# Side-chain swaps in an antibody against an Immunity protein 35 domain

The target is an Immunity protein 35 domain-containing protein from Chloroflexota, possibly just one domain of it. The site lies mainly on beta strands and mixes hydrophobic, polar and charged side chains. All structures and binding outcomes here are predicted, not measured.

Target: MSVQAQELKRLAEKVLSDLGVTDYSELQLTYALKVEGKWRVSFDYGHRGGFASATTRKLGSFAADAKSGEIEGMWLDRSWK

Starting antibody Fv: VH: EVQLVESGGGLVQPGGSLRLSCAASGLTSSDSEMRWVRQAPGKGLEWVSLIDYDGAKAYADSVKGRFIISRHNSKNILYLQMNSLRAEDTAVYFCARFDFRVQERVWGQGTAVTVSA VL: DIQLTQSPSFLSASVGDRVTITCRASQGDRFLFAWYQQKPGRAPKLLIYAADRLESGVPSRFSGSGSGTVFTLTISSLQPEDFATYYCQQNHGESWTFGQGTKLEIK

Folding the sequences together gives this model.
Amino acid sequence: MSVQAQELKRLAEKVLSDLGVTDYSELQLTYALKVEGKWRVSFDYGHRGGFASATTRKLGSFAADAKSGEIEGMWLDRSWK
Amino acid sequence: EVQLVESGGGLVQPGGSLRLSCAASGLTSSDSEMRWVRQAPGKGLEWVSLIDYDGAKAYADSVKGRFIISRHNSKNILYLQMNSLRAEDTAVYFCARFDFRVQERVWGQGTAVTVSA
Amino acid sequence: DIQLTQSPSFLSASVGDRVTITCRASQGDRFLFAWYQQKPGRAPKLLIYAADRLESGVPSRFSGSGSGTVFTLTISSLQPEDFATYYCQQNHGESWTFGQGTKLEIK
Repeated sequence: MSVQAQELKRLAEKVLSDLGVTDYSELQLTYALKVEGKWRVSFDYGHRGGFASATTRKLGSFAADAKSGEIEGMWLDRSWK
Repeated sequence: EVQLVESGGGLVQPGGSLRLSCAASGLTSSDSEMRWVRQAPGKGLEWVSLIDYDGAKAYADSVKGRFIISRHNSKNILYLQMNSLRAEDTAVYFCARFDFRVQERVWGQGTAVTVSA
Repeated sequence: DIQLTQSPSFLSASVGDRVTITCRASQGDRFLFAWYQQKPGRAPKLLIYAADRLESGVPSRFSGSGSGTVFTLTISSLQPEDFATYYCQQNHGESWTFGQGTKLEIK
């Protein structure tokens, strides 16, 4: 029951949900690395500032156990650098 | 600004050993993924090895058992110990840094290794 | 195992031309896909990441697109400084895989 690359987007959505981020758009993975049984994943997502056309892409990342899918670390940034 | 400077390249005979270094400066974090990528004369880019922020390591099949990646976190220096060198290891060796948490990617300028009798 | 095959391997073009370079992956995902530019004697320079994201400081004449297994790099109006070798790259598991390169030469 190992975590495959196609499941990483669901894990990213879980990370946002666990951190209380629910009003976002267009979550996209931007990086993934699996080494020694651990995924390291980056993604971005749209944060709407109350306007449909005014969005800011924010960065998120996480580390997860590849066998169990347990999230071992989560990081969010307020905006792109 | 983050900069990476490789050193330690040179001429070595087949079967010999060489240790490459990559010194990092201007870092916002001491923990990151570091990689070695090489390029043989007139050829494309080939990934060699990585060491991740938590010390996890990986190697290309062509170098497993001969090359050892390591680093000093307190000195921000990445190493590649190259043993049992072969002519096909002749290349310019680049170090690269990636921090997946902020998507930072920086390359060094490379150090040349020539393996010839 | 991911194999990346670029086409063409060589491209001869004039300043002002629109050029397109294609990379075919045997498998993989768009979010793991990048394009690099390399000039002789220099380190590779990242142009595009996650298939279509422009790296900071890269001119807007560069763009990337694609999904599934076919990805393209487009230069909308070729400039003198764009003559270089271009590589596609994809992460898969622990390794980076690079395409064989496309050398873009002045006509």

Binder residues are marked HC (heavy chain) or LC (light chain), and unmarked residues are the target's. Numbering is sequential along each chain, not by an antibody scheme. Each trial modifies the incumbent, the best design so far.

## Trial 1

Q: HC A56, in CDR-H2, rests against V35 and E36. How should HC A56E rank against the incumbent in predicted binding?

A: Below it, with no reliable pose. Glutamate probably crowds this spot and repels E36.

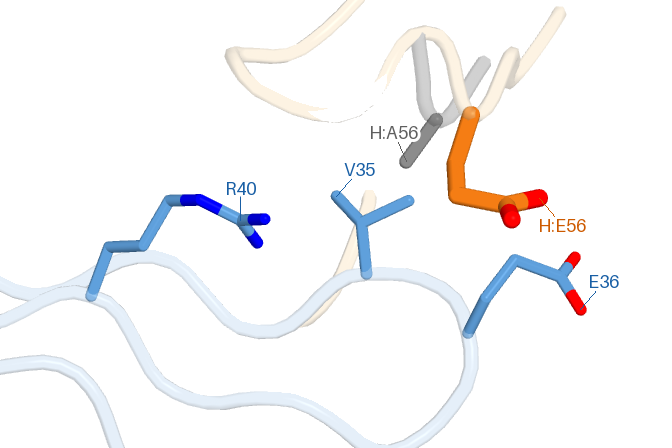
HC A56E near V35, E36 and R40, with the old side chain gray, the new one orange and target residues blue. Dashes in these pictures mark polar contacts in a single prediction; the text counts only contacts that most of the models share.

## Trial 2

Q: HC L50, in CDR-H2, packs against L33 and V35. A colleague expects HC L50A to bind more poorly. Does the prediction agree?

A: Yes, far more poorly, and the pose is uncertain. Alanine is likely too short to cover this hydrophobic pair.

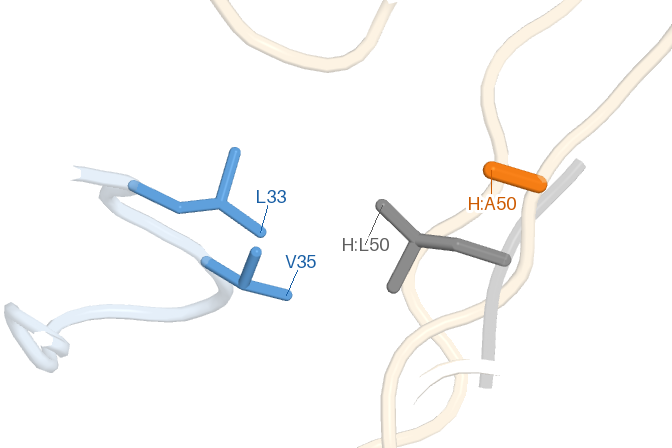
HC L50A beside L33 and V35.

## Trial 3

Q: HC E33, in CDR-H1, hydrogen-bonds to Y31, and LC A50, in CDR-L2, lies against T30. With HC E33I and LC A50Q, is the modelled complex more or less stable?

A: Much less stable, with no dependable pose. Isoleucine cannot keep the hydrogen bond and glutamine may crowd T30; either could be responsible.

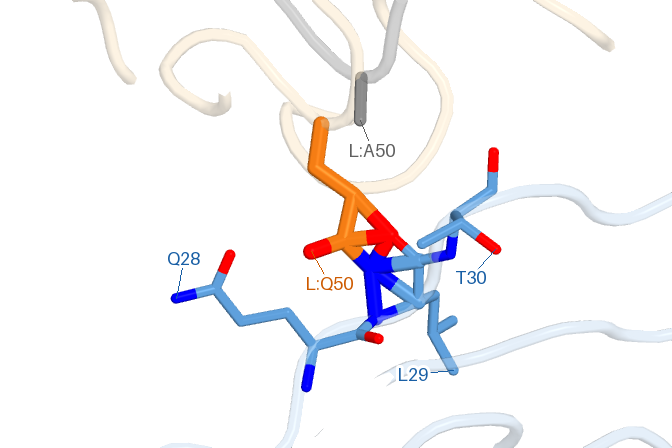
LC A50Q near Q28, L29 and T30.

## Trial 4

Q: Will LC A50Y alone, at that same T30 contact, strengthen predicted engagement?

A: No, it weakens greatly and the binder finds no clear placement. The space beside T30 seems to suit only a small side chain.

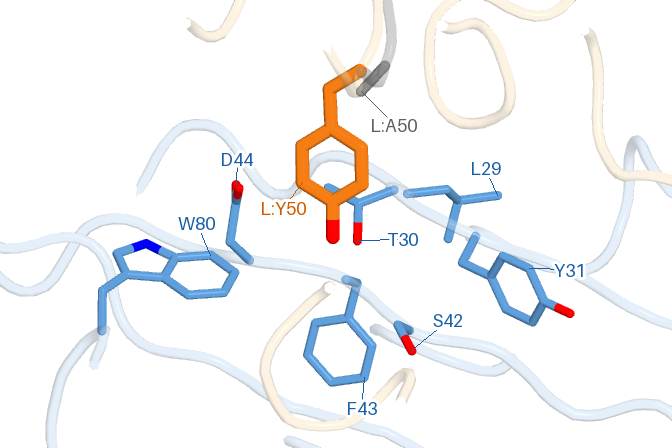
LC A50Y overlaid on the earlier pose, near T30, Y31, S42 and D44.

## Trial 5

Q: HC L50D replaces the leucine covering L33 and V35. Where does its predicted binding rank?

A: Far below the incumbent's, without a trustworthy pose. Burying a charge against hydrocarbon is costly, and aspartate, like alanine, probably forfeits leucine's packing.

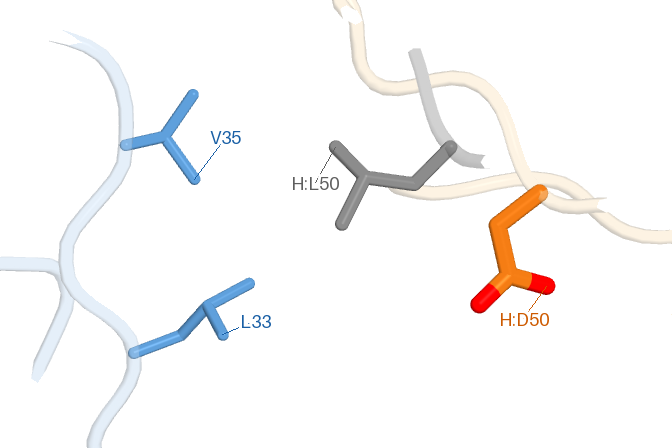
HC L50D beside L33 and V35.

## Trial 6

Q: Consider HC L50H, HC Y53L, HC F100I and LC N91T. HC L50 covers L33 and V35, HC Y53 leans on R40, and LC N91 grazes Y31 and A32. HC F100, in CDR-H3, nestles among Y31, R40, V41, S61 and W75, with a backbone hydrogen bond to S42. Is it true that predicted binding suffers?

A: Yes, severely, and no firm pose emerges. Losing two aromatic rings and the leucine's fit could all contribute.

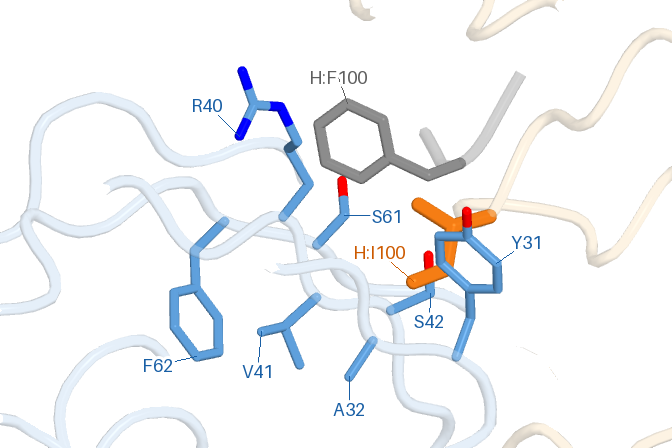
HC F100I overlaid on the earlier pose, near Y31, R40, V41, S42 and S61.

## Trial 7

Q: HC L50F, HC Y53L and HC F100M revisit those three HC contacts, while LC L32F replaces a leucine touching A32. Is the computed complex more or less stable?

A: Less stable, with an unresolved pose. All the new side chains are hydrophobic, which suggests that shape matters too, though no swap is isolated.

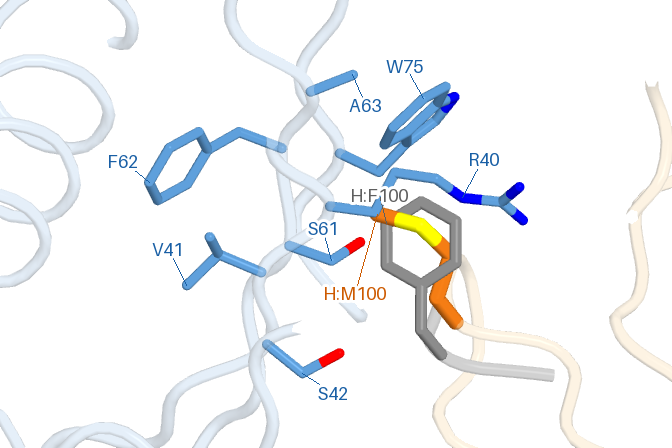
HC F100M near R40, V41, S61 and W75.

## Trial 8

Q: Take HC L50Q, HC Y53R, HC Q103N and LC G93L. The first two alter the contacts with L33, V35 and R40. HC Q103 hydrogen-bonds to T30 and packs against S42 and L59, while LC G93 skims L33 and K34. Will the binder engage more strongly in the model?

A: No, far less strongly, and its placement is unsure. Plausible costs include an arginine facing R40, a polar group on the hydrophobic patch and asparagine's shorter reach.

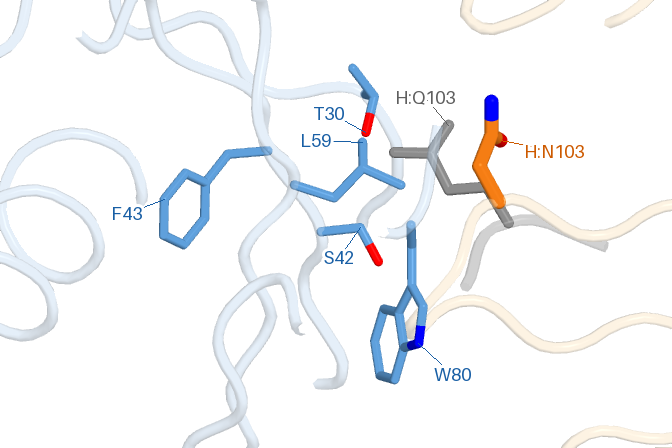
HC Q103N near T30, S42, F43 and L59.

## Trial 9

Q: HC D52 forms a salt bridge with R40, HC R101 lies on W75, HC V102 brushes L59, and LC G93 skims L33 and K34. How should HC D52R, HC R101G, HC V102M and LC G93L together rank in predicted binding?

A: Far below the incumbent, with no convincing pose. Reversing the charge opposite R40 is one suspect among several.

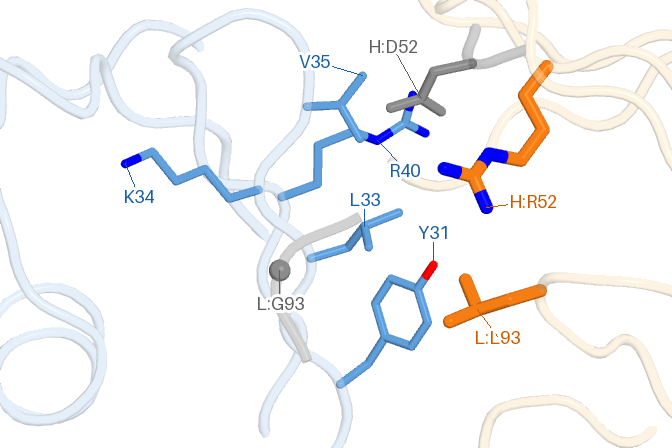
HC D52R and LC G93L near L33, K34, V35 and R40.

## Trial 10

Q: HC R35, in CDR-H1, hydrogen-bonds to Y31, and LC F31, in CDR-L1, lies along L29 through A32. Would a colleague be right to expect poorer binding from HC R35G with LC F31W?

A: Yes, the prediction is much poorer and the pose doubtful. Glycine may leave a cavity, or tryptophan may be too broad for the strand contact.

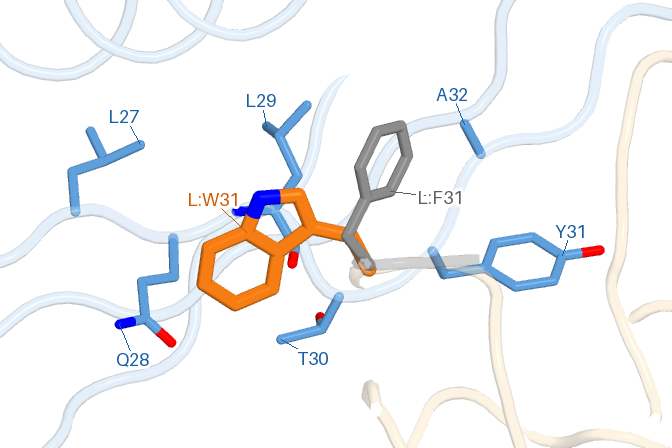
LC F31W overlaid on the earlier pose, along L29, T30, Y31 and A32.

## Trial 11

Q: LC N91, in CDR-L3, grazes Y31 and A32. With LC N91Q, is the modelled complex more or less stable?

A: More stable, and this becomes the incumbent. Glutamine only brushes Y31 and L33. Meanwhile HC D52 stops packing on R40, HC D54 loses its salt bridge to K38, and HC K57 loses its backbone hydrogen bond to E36. The contacts do not explain the gain.

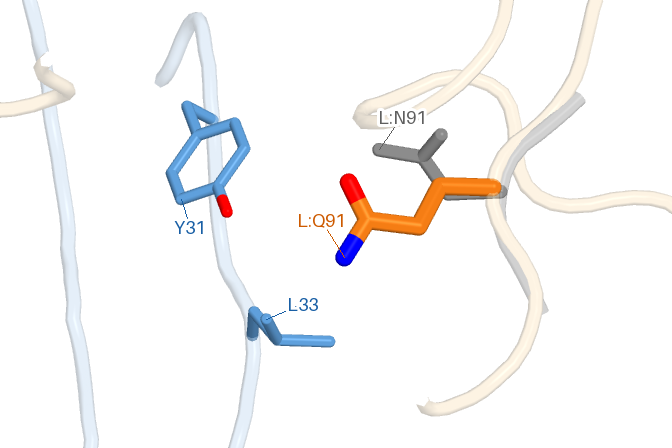
LC N91Q near Y31 and L33, with the old binder overlaid on the new pose.

## Trial 12

Q: HC V102, in CDR-H3, makes only glancing contact with L59. Will HC V102P strengthen predicted engagement?

A: No, it weakens sharply, leaving no reliable pose. Proline restricts the backbone and may distort the loop carrying HC F100 and HC Q103.

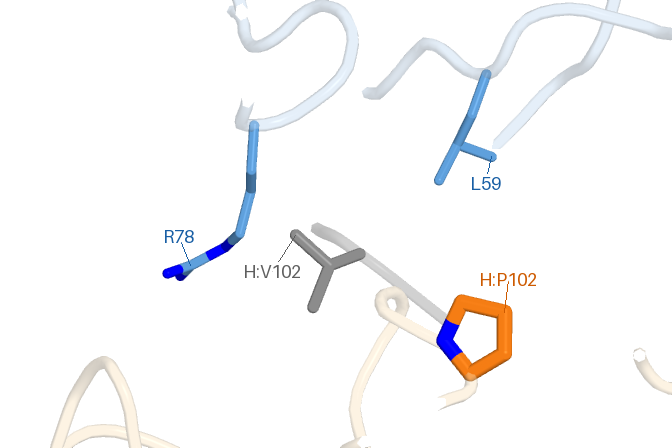
HC V102P overlaid on the earlier pose, near L59 and R78.

## Trial 13

Q: Neither HC S29 nor LC D29, each in its chain's first CDR, touches the target consistently. How should HC S29Y with LC D29E rank in predicted binding?

A: Far above the incumbent, so both swaps carry forward. LC E29 hydrogen-bonds to S2, while HC Y29 has no lasting contact. HC Q103 gains a hydrogen bond to the G60 backbone, and LC R53 now packs against Q28. Glutamate's extra reach may help, but the credit cannot be divided.

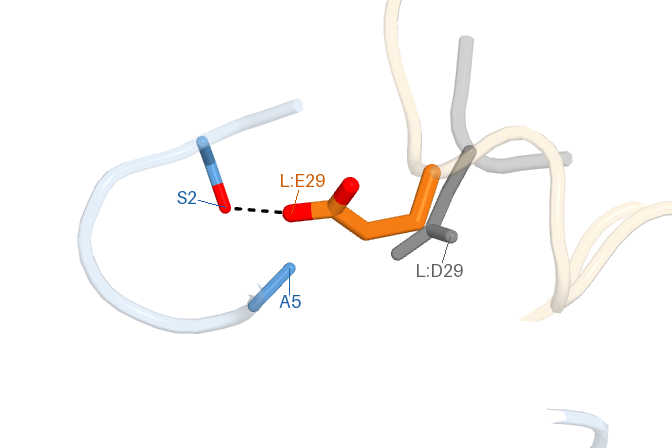
LC D29E near S2 and A5, with the old binder overlaid on the new pose.

## Trial 14

Q: HC Q103 now hydrogen-bonds to T30 and the F43 and G60 backbones, and packs against S42 and L59. Is it true that HC Q103H is predicted to bind more poorly?

A: No, binding is comparable, and the incumbent stays. Histidine packs against and hydrogen-bonds to both T30 and S42, while LC R53 loses its packing on Q28. One set of polar contacts apparently substitutes for another.

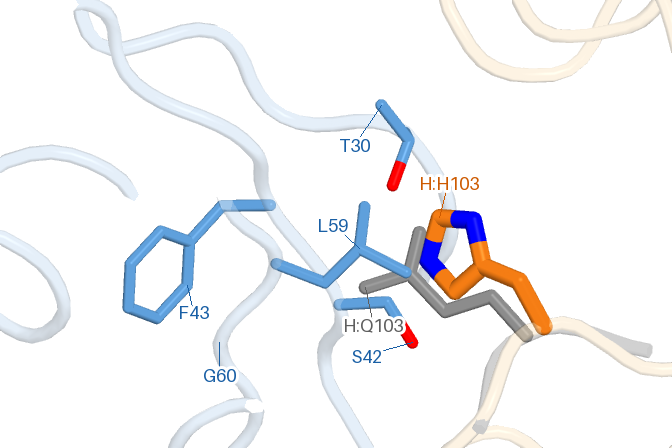
HC Q103H among T30, S42, F43, L59 and G60.

## Trial 15

Q: HC R101L replaces the arginine on W75, and HC Q103T replaces that well-connected glutamine. Is the computed complex more or less stable?

A: Less stable. Leucine touches G60, W75 and L76, but threonine scarcely reaches T30 and S42. Elsewhere, HC D54 trades R40 for K38, and the S2 hydrogen bond disappears amid other shifts. Threonine's short reach may outweigh the added packing.

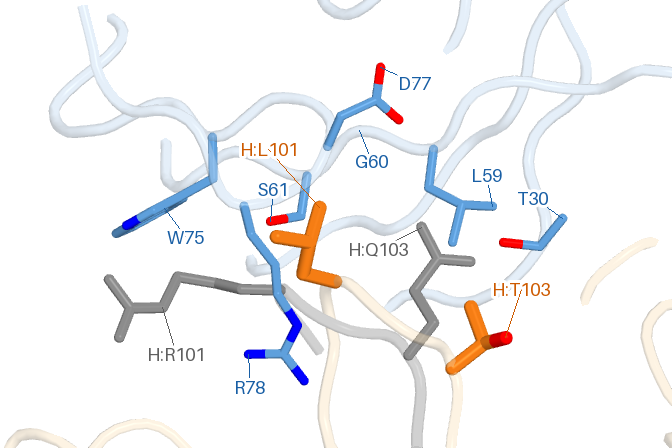
HC Q103T and HC R101L near T30, L59, G60 and W75.

## Trial 16

Q: HC E33 and HC F98 contact Y31, HC Y53 leans on R40, and HC R101 lies on W75. Will HC E33Y, HC Y53F, HC F98E and HC R101Q strengthen predicted engagement?

A: No, it is far weaker. HC Y33 packs against L33 and R40, HC E98 takes up hydrogen bonding to Y31, and the other two keep their partners. LC R53 gains packing on D44, while the S2 bond is lost. Burying glutamate in place of an aromatic ring may be costly, but it is not tested alone.

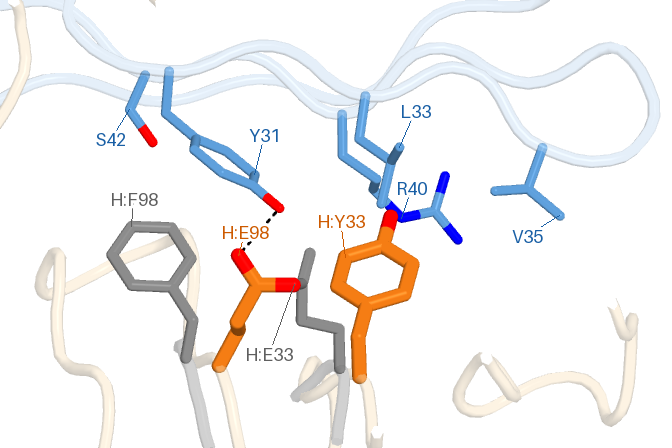
HC E33Y and HC F98E near Y31, L33, R40 and S42.

## Trial 17

Q: HC A56 touches V35 and E36, HC K57 has no lasting contact, HC F98 packs against Y31, and HC Q103 reaches T30, S42, F43, L59 and G60. How should HC A56G, HC K57T, HC F98Y and HC Q103H together rank in predicted binding?

A: Above the incumbent, and all four carry forward. HC Y98 keeps the Y31 packing and adds a hydrogen bond to S42. HC H103 packs against S42, F43 and L59 and bonds to the G60 backbone. HC G56 only grazes its neighbours, and HC T57 stays clear. Histidine alone was neutral, so tyrosine's hydroxyl is an appealing but unproven explanation.

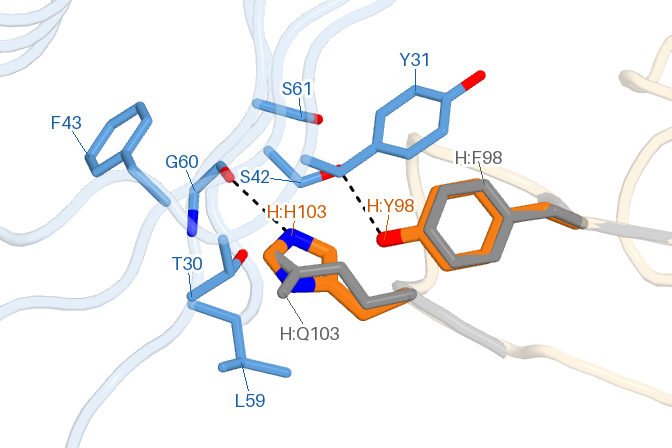
HC Q103H and HC F98Y near Y31, S42, F43, L59 and G60.

## Trial 18

Q: By now HC R35 merely brushes L33. Is a colleague right to expect poorer binding from HC R35V?

A: Yes, far poorer in the prediction. The valine makes no consistent contact, HC E33 stops packing on Y31, and HC F100 loses F62. The arginine probably holds its neighbours in position.

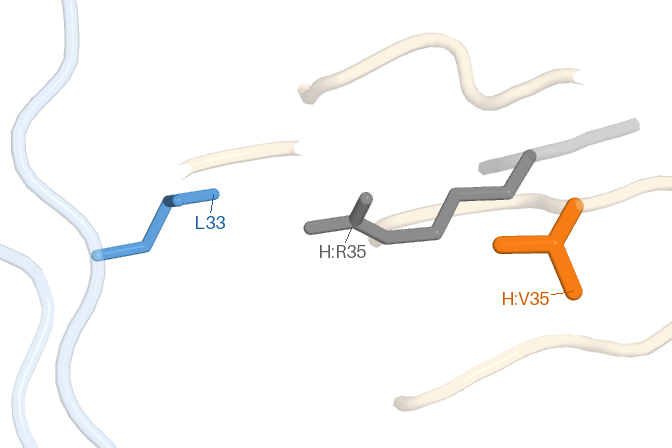
HC R35V near L33.

## The resulting design

The design from trial 17 is the best overall, ranking far above the start with a confidently predicted interface. It carries HC S29Y, HC A56G, HC K57T, HC F98Y, HC Q103H, LC D29E and LC N91Q.

Final sequence: VH: EVQLVESGGGLVQPGGSLRLSCAASGLTYSDSEMRWVRQAPGKGLEWVSLIDYDGGTAYADSVKGRFIISRHNSKNILYLQMNSLRAEDTAVYFCARYDFRVHERVWGQGTAVTVSA VL: DIQLTQSPSFLSASVGDRVTITCRASQGERFLFAWYQQKPGRAPKLLIYAADRLESGVPSRFSGSGSGTVFTLTISSLQPEDFATYYCQQQHGESWTFGQGTKLEIK

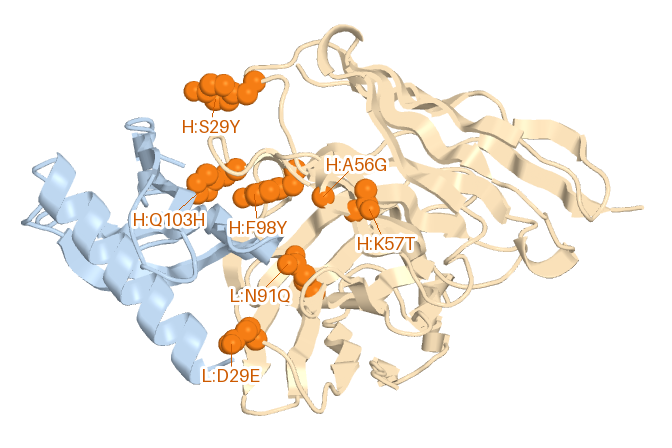
The whole final complex, with the target pale blue, the binder pale orange and side chains that differ from the start as orange spheres.

## What this target wants

The predictions favor aromatic rings around Y31. HC F100 reaches from there to W75, HC Y98 and HC Y53 combine packing with hydrogen bonds, and LC F31 covers the strand from L29 to A32. HC E33 also bonds to Y31, and LC Q91 to the A32 backbone.

Around this core, they favor leucine at HC 50 against L33, small residues at LC 50 and HC 56, and glutamine or histidine at HC 103. Charges pair up at the edges: HC D54 with K38 and R40, and LC R53 with D44. The pair HC Y29 and LC E29 is worth keeping, although the S2 bond does not persist in the final model.

The predictions argue against shrinking or charging HC 50, enlarging LC 50, placing an acid beside E36 and, less directly, placing arginine opposite R40. They also favor keeping arginine at HC 35 and avoiding proline at HC 102, since residues that hardly touch the target may still support those that do.